The binder, a nanobody, covered a mostly helical surface of a DUF1311 domain-containing protein from Caulobacter sp. 602-2. Exposed phenylalanines and alanines lay there among acidic and basic side chains. All structures and changes in binding described here were computed, and none was measured.

Target: MRLVRVAGLFLALFAFSYAEFASAQAVPRAEASSRPEGRCDQASSQAKTFSCYFELAATSRAEVQRAFDRSLESAMALDREFNAHPRAQGAPSASLVNRLKLSQTAWLQYSDAQCGLEGETSFGGSGTDILDAACRYRMNSNRLKELEAARQRLER

Starting nanobody: QVQLQESGGGLVQAGGSLRLSCAASGTIYRIDATGWYRQAPGKEREFVAAIASYGNTYYADSVKGRFTISRDNAKNTVYLQMNSLKPEDTAVYYCAVFLFPTTDNVEGPYWGQGTQVTVSS

This is the structural model for those sequences.
């Protein structure tokens, strides 16, 4: 009797956790309201939807790269100014450049993992690539806002 | 730094076949998708076919069933087998490559220079 109750409790906990995970991974419908991806969602075929989302993901990624390059320039200038002054013996030099590069690498790794997960919610259907690309467009749009805000802080 | 070399275009009679190739070279990061586009005189460039990194293929309705896209990963080359060609398929065909993003690249697209396909009646 004791083992059966414990086993039943375990199954309930796993089922609850799995259901919450699956629900949390659903692609939000609100993304269809955005003007550029709204065009992709209204495309007349899966091939046109694929082509449209891949172009959006690529274009937005280029924008992220330009924003990152601008932030890198600002970080380089601050690092030069900071490191040009004498410091206490043993004090480490500043490297906003290294922190910014680490942040960007971590963001790319997260974006790739999350968008792979969202693509897999189609369970191997042809929508996998489309969902992945739509996710990358969303991630790029959000990252662009983060980089703009970070650059403004670096230049104050 | 991705360079694309298209080949296999030419003149063919209606009902004939051609095989286009797109070979990628240079500093190549992981390829996310390779696609074929075409542009006839006085028309906008249109999507033809693509193959994605997971192996899924996509075809425009106008070529579905007649064209087959395939990939040789060892050669970084994508092929477009075009069968049952029609005069309406006459265009310049462009290869486009999309890369997985890294801190050192942008996704693309990276375009080839195009190869002419002409289908006579």
């Amino acid at each position: 009797m004791r083992l059966v109750r414990v086993a039943g409790l375990f199954l309930a906990l796993f089922a609850f956790s799995y259901a919450e995970f699956a629900s949390a991974q659903a692609v939000p419908r609100a993304e269809a309201s955005s003007r550029p991806e709204g065009r992709c969602d209204q495309a007349s075929s899966q091939a046109k939807t694929f082509s449209c989302y891949f172009e959006l993901a690529a274009t937005s990624r280029a924008e992220v790269q330009r924003a990152f390059d601008r932030s890198l320039e600002s970080a380089m200038a601050l690092d030069r100014e900071f490191n040009a002054h004498p410091r206490a013996q043993g004090a480490p030099s500043a490297s906003l450049v290294n922190r910014l590069k680490l942040s960007q690498t971590a963001w790319l790794q997260y974006s790739d993992a999350q968008c792979g997960l969202e693509g897999e919610t189609s369970f191997g259907g042809s929508g996998t690539d489309i969902l992945d690309a739509a996710c990358r467009y969303r991630m790029n749009s959000n990252r662009l806002k983060e980089l703009e805000a970070a650059r403004q802080r670096l230049e104050r | 730094q991705v360079q694309l070399q298209e080949s296999g275009g030419g003149l063919v009679q209606a009902g004939g076949s051609l095989r286009l190739s797109c070979a990628a070279s240079g500093t190549i990061y992981r390829i996310d998708a390779t696609g074929w586009y075409r542009q006839a005189p006085g028309k906008e460039r249109e999507f033809v076919a693509a193959i994605a990194s997971y192996g899924n293929t996509y075809y425009a309705d106008s070529v579905k069933g007649r064209f087959t896209i395939s990939r040789d990963n060892a050669k970084n080359t994508v092929y477009l087998q075009m069968n049952s060609l029609k005069p309406e398929d006459t265009a310049v065909y462009y290869c486009a490559v999309f890369l997985f993003p890294t801190t050192d690249n942008v996704e693309g697209p990276y375009w080839g220079q195009g190869t002419q396909v002409t289908v006579s009646s």

Residues are numbered sequentially along each chain, not by an antibody scheme. At the start, binder F47 (framework) and Y58 (CDR2) lay against target F50, and binder F98 (CDR3) against target F54 and A58. Every replacement was in the binder and was made on the parent, the best design up to that point.

## Mutant 1

D32S+Y54R was predicted to be strongly advantageous and became the parent. In CDR2, Y54 had rested against target T128; arginine kept that contact and added salt bridges to target D129 and D132. In CDR1, serine gave up the aspartate's salt bridge to target R136, and binder E107 lost its own bridge to that residue. A positive charge beside the acidic patch was the likelier source of the gain, though neither replacement was tested alone.

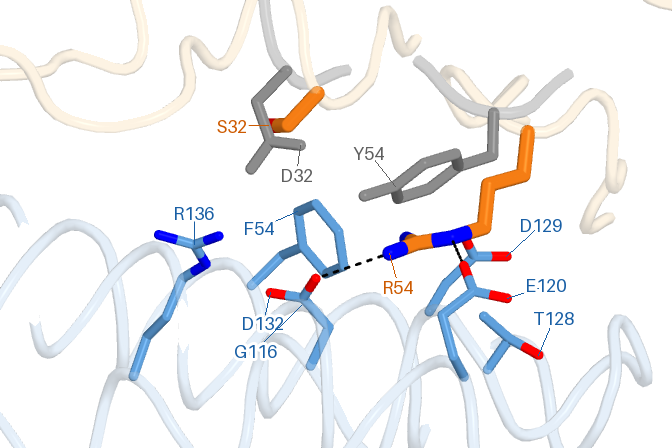
Y54R and D32S near target F54, D129, D132 and R136, with old side chains gray, new ones orange and target residues blue. Here and below, any dashes link polar atoms that lie close in one sampled model; the discussion ignores those that don't recur across predictions.

## Mutant 2

S32D+Y58F was far inferior to the parent by the score. D32 recovered its salt bridge to target R136, while binder R30 lost one to target D112. F58 still lay against target A47 and F50 but, lacking a hydroxyl, made no hydrogen bonds to target D129 or the S126 backbone. Those bonds may have helped anchor CDR2.

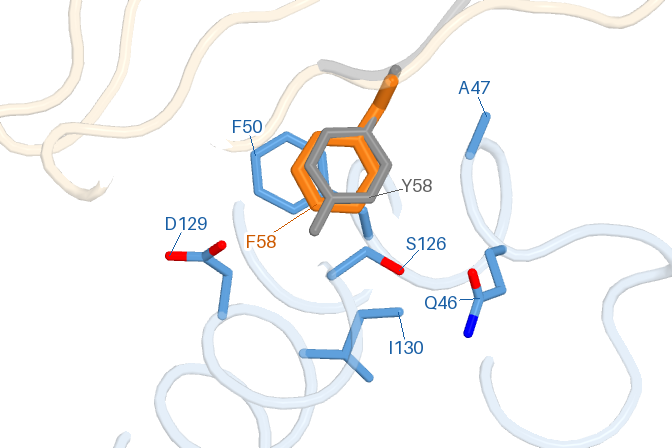
Y58F beside target A47, F50, S126 and D129.

## Mutant 3

F98L+F100G, both in CDR3, was expected to hurt badly. Leucine still reached target F54 and A58, but glycine lost the contact F100 had made with target R136. The binder settled differently, and its F47 left target F50. Removing two rings at once probably changed the shape that seated the loop.

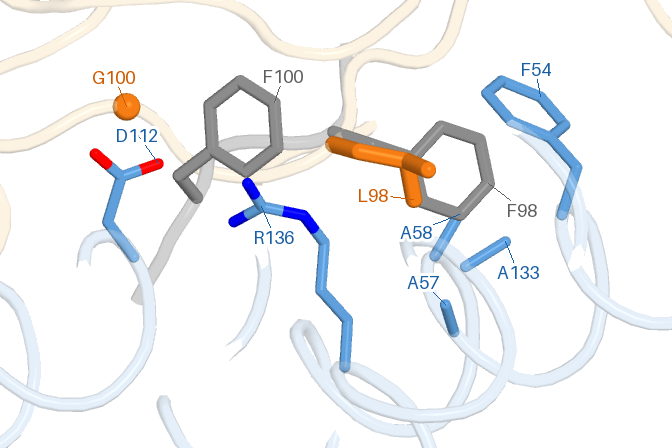
F98L and F100G near target F54, A58 and R136, with the old binder laid onto the new pose.

## Mutant 4

F100I+G108N was predicted to be tolerated, without a gain, and was not kept. Isoleucine had no consistent contact in place of the ring's with target R136, and CDR3 position 108 only grazed target A58 either way. In this parent, the ring at 100 seemed dispensable.

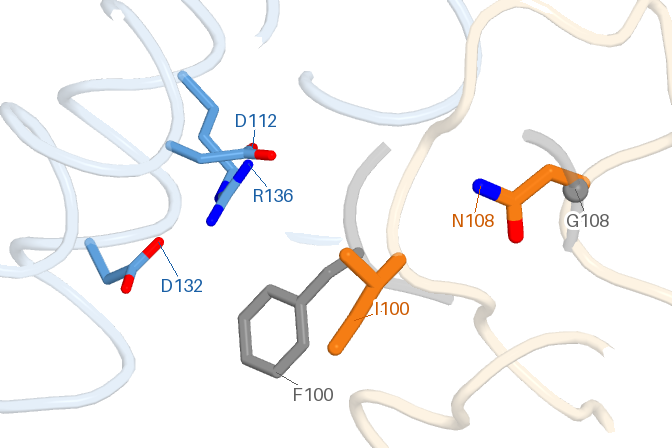
F100I and G108N, with target D112, D132 and R136.

## Mutant 5

P101G+P109R made the nanobody more likely to bind, by the model, and became the parent. R109 formed a salt bridge with target E55, where proline had only brushed target A58. G101 gave up proline's contact with target R61, and neighbouring CDR3 contacts loosened, but binder F100 now lay against target F54, A57 and A58. Losing two rigid prolines may have let the loop rearrange; the shares of flexibility and charge were not separated.

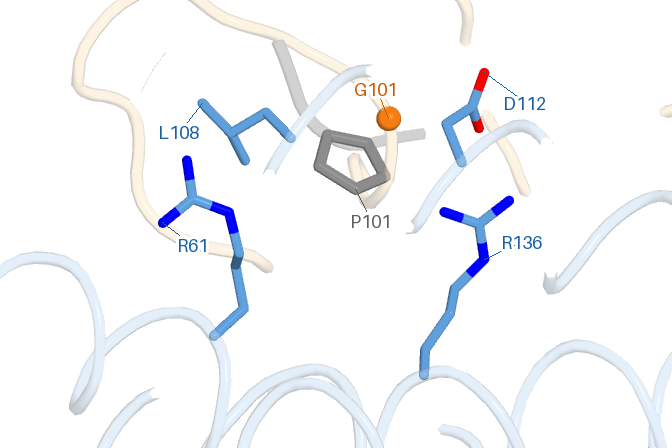
P101G near target R61, L108, D112 and R136.

## Mutant 6

A52R+E107L was predicted to be severely damaging. The model could not place the binder reliably, leaving no new contacts to interpret. In the parent, A52 of CDR2 sat against target D129, while E107 of CDR3 hardly reached target A62. Arginine may have been too large for the alanine's space, despite the nearby acid.

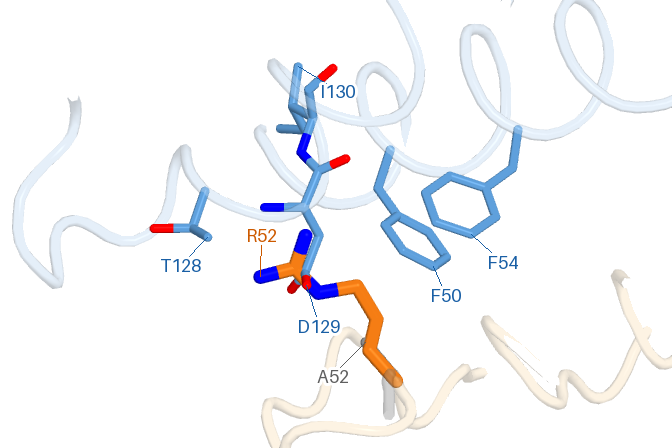
A52R near target F50, F54 and D129, with the mutant laid onto the parent's pose.

## Mutant 7

S32D+V106P was about level with the parent by the score and was set aside. Proline made closer contact with target Q65 than valine had in CDR3. D32 only skimmed target F54 and R136, with no salt bridge. Both positions appeared peripheral.

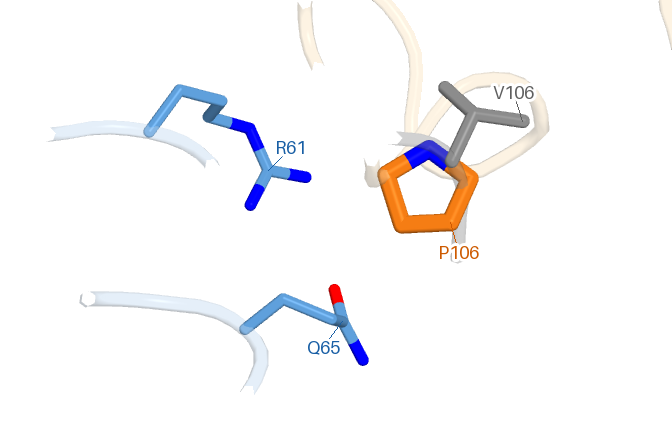
V106P beside target R61 and Q65.

## Mutant 8

G101S+N105A was expected neither to help nor to hurt, so the parent stayed. Serine added a hydrogen bond to target D112, which glycine had scarcely reached, and CDR3 position 105 remained loosely near target Q65. The extra bond brought no evident benefit, perhaps because it merely replaced bonds to water.

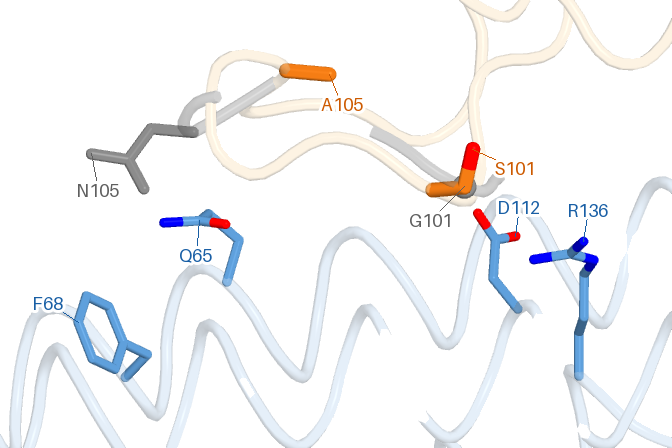
G101S and N105A near target Q65, D112 and R136.

## Mutant 9

With R54K+G108L, the nanobody was much less likely to bind, by the model. Binder R54 had bridged target E120, D129 and D132; lysine kept only the contact with target T128. L108 reached target R61, while binder F100 left target F54, A57 and A58. Arginine's broad guanidinium group probably spanned the acids as lysine's single amine could not, though the bulky leucine may also have disturbed CDR3.

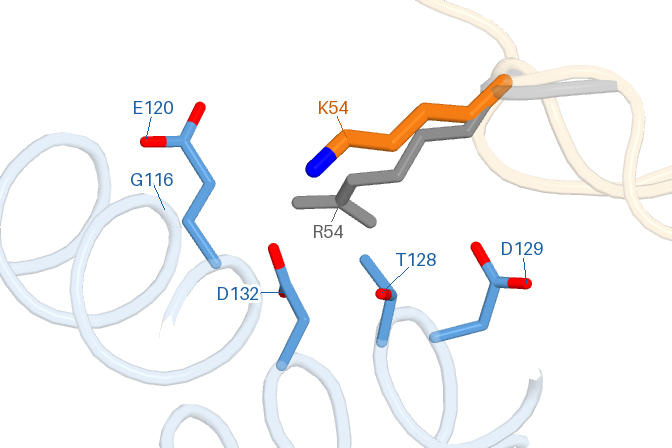
R54K among target E120, T128, D129 and D132.

## Mutant 10

F98Y+T102H was predicted to be tolerated but no better, and was not carried forward. Tyrosine preserved the ring's contacts with target F54 and A58 and added a hydrogen bond to target E55. H102 made a backbone hydrogen bond to target R61, which threonine had only brushed. The site around 98 apparently had room for a hydroxyl.

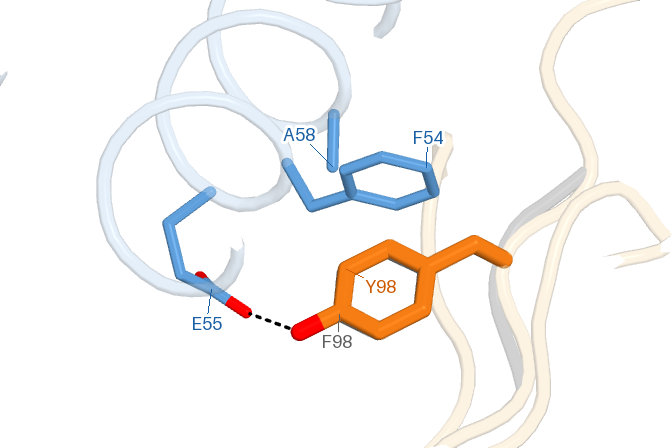
F98Y against target F54, E55 and A58.

## Mutant 11

R54S+F98V was far inferior by the score. Serine offered one hydrogen bond to target D129 in place of arginine's salt bridges. Valine still touched target F54 but, unlike phenylalanine, fell short of target A58. Lost charge and lost nonpolar surface could each have contributed.

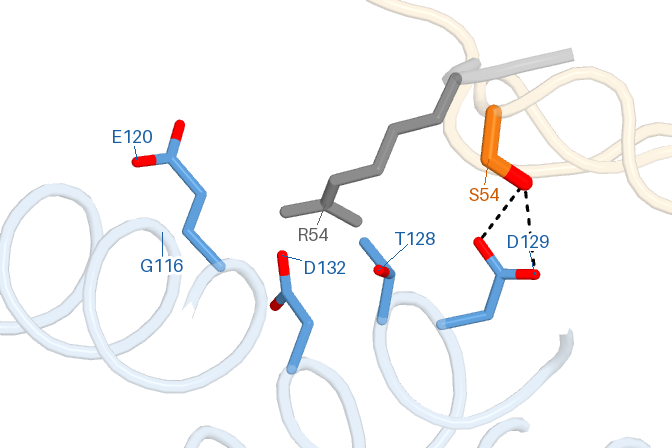
R54S facing target E120, D129 and D132.

## Mutant 12

Y59A+F98L was expected to hurt considerably. CDR2 position 59 was marginal to target A47 before and after, and leucine retained contact with target F54 and A58. Elsewhere, binder F47 lost target F50 and binder F100 lost target F54. As in mutant 3, the flat ring at 98 may have been needed to support the surrounding fit, although Y59 could have had a structural role too.

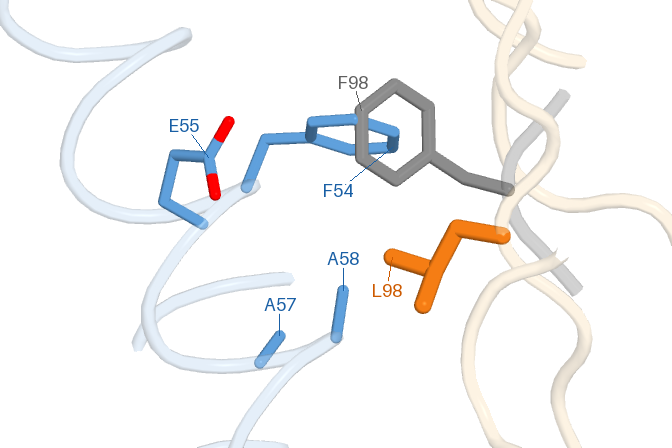
F98L beside target F54, E55, A57 and A58.

## Mutant 13

F98G+R109K was predicted to be highly damaging. Glycine removed nearly all contact with target F54 and A58, and lysine failed to hold arginine's salt bridge to target E55. The binder moved, with its framework Y37 coming against target F54 and its F100 pulling away. The gap left by the ring was a plausible cause.

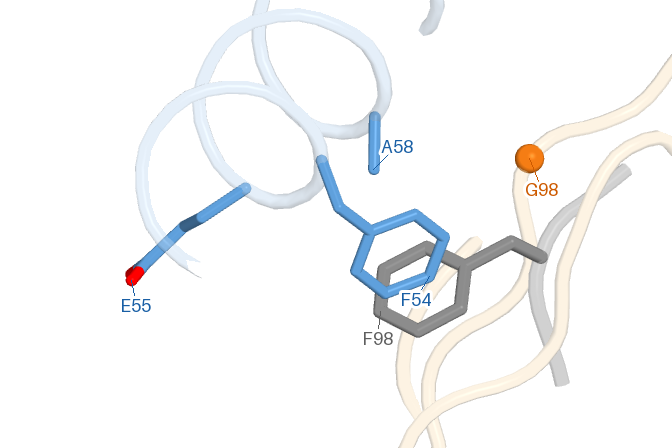
F98G near target F54, E55 and A58.

## Mutant 14

Y58I+R109K was plainly inferior to the parent by the score. This time lysine kept the salt bridge to target E55. Isoleucine still met target Q46, A47 and F50 but lost tyrosine's contact and hydrogen bond with target D129. That pointed to position 58, and suggested, as mutant 2 had, that nonpolar contact alone was insufficient there.

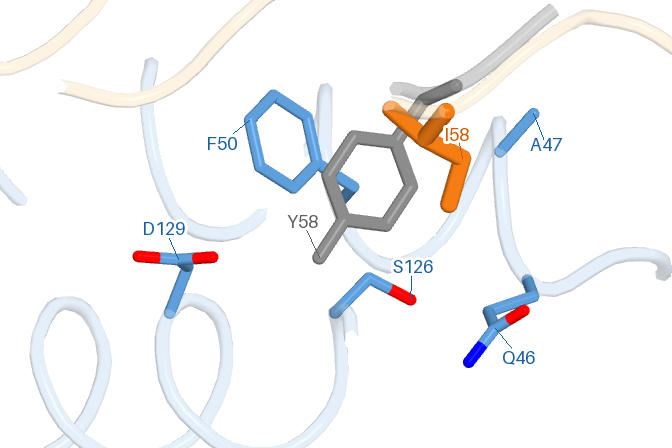
Y58I near target Q46, A47, F50 and D129.

## Mutant 15

Y58D+T103F left the nanobody far less likely to bind, by the model, which found no dependable arrangement for the complex. In the parent, T103 of CDR3 had only grazed target L108. Aspartate at 58 removed the ring from target F50 and would have put a negative charge near target D129, a likely repulsion.

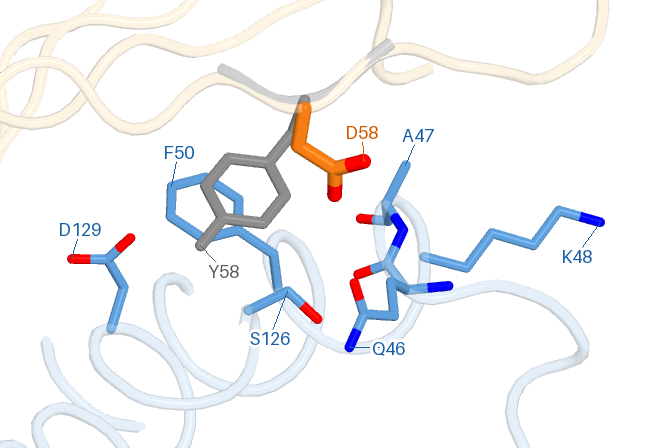
Y58D near target F50 and D129, with the mutant laid onto the parent's pose.

## Mutant 16

S32D+T102Q was predicted to be advantageous and became the parent. D32, like serine, stayed at the fringe of target F54. Q102 made a backbone hydrogen bond to target R61 that threonine had lacked. Binder F100 also gained a backbone bond to target R61, and binder D104 one to target Q65. CDR3 may have settled better along that helix. The bond at 102 alone did not explain the gain, since histidine had made it in mutant 10 without a net benefit.

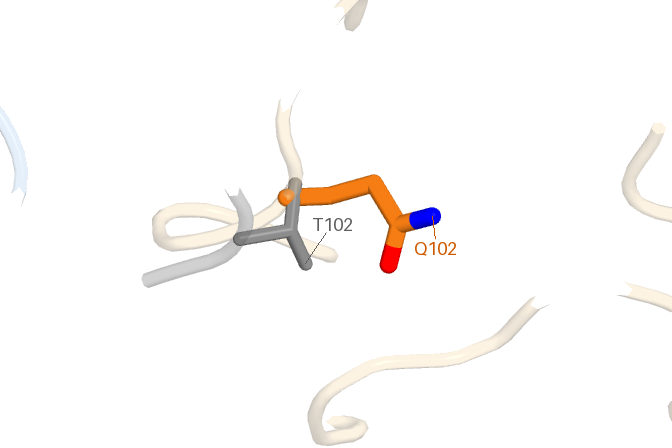
T102Q, with no target residue close enough to be drawn.

## Mutant 17

Y29R+Y58D was expected to hurt severely. In CDR1, arginine found no lasting partner where tyrosine had brushed target D112. D58 left target D129 and hydrogen-bonded to target S51 and the F50 backbone instead. Binder A52 also lost target D129, and binder F47 lost target F50. The new bonds apparently did not compensate for displacing CDR2.

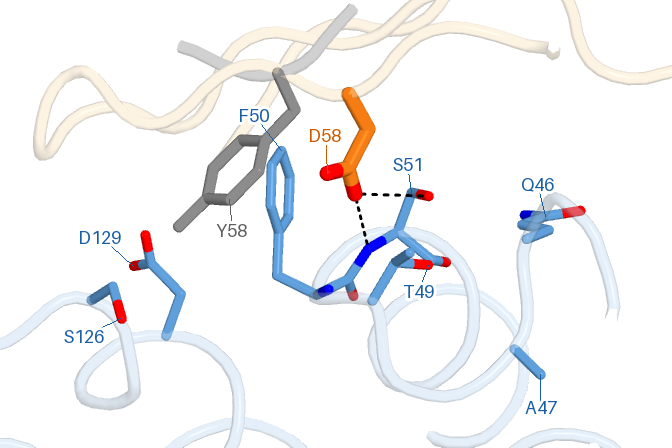
Y58D among target T49, F50, S51 and D129.

## The resulting design

Mutant 16 was the best design overall, with a confidently modelled interface, and was far superior to the start by the score. It carried Y54R+P101G+T102Q+P109R, position 32 having returned to aspartate.

Sequence: QVQLQESGGGLVQAGGSLRLSCAASGTIYRIDATGWYRQAPGKEREFVAAIASRGNTYYADSVKGRFTISRDNAKNTVYLQMNSLKPEDTAVYYCAVFLFGQTDNVEGRYWGQGTQVTVSS

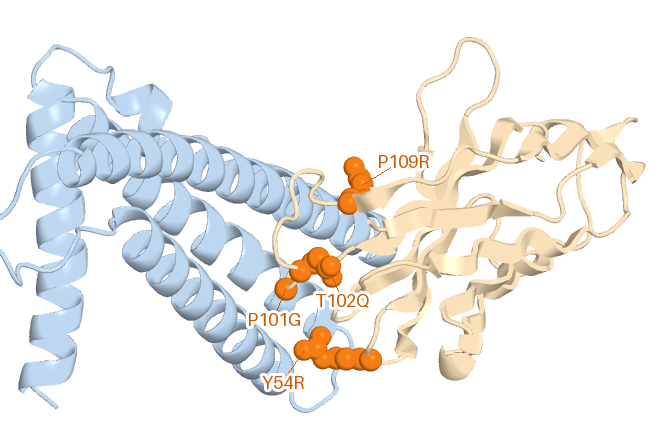
The final complex, with the target pale blue, the binder pale orange and side chains that differ from the start as orange spheres.

## What the predictions favored

Since replacements came in pairs, these preferences are inferences. In CDR2, the predictions favored arginine at 54, facing target E120, D129 and D132, and tyrosine at 58, with its ring on target F50 and its hydroxyl bonded to target D129. Binder F47, A50 and a small residue at 52 completed that side of the interface.

In CDR3, they favored an aromatic ring at 98, phenylalanine or tyrosine, over target F54 and A58, joined by F100 once the prolines at 101 and 109 were gone. The best design also had a small residue at 101, arginine at 109 against target E55, and glutamine at 102 in a stretch making backbone hydrogen bonds with target R61, Q65 and R66. Positions 32, 105 and 106 appeared permissive.

By the model, the things to avoid were lysine or serine at 54, a non-aromatic residue at 98, anything tried in place of tyrosine at 58, especially aspartate, and probably bulk at 52.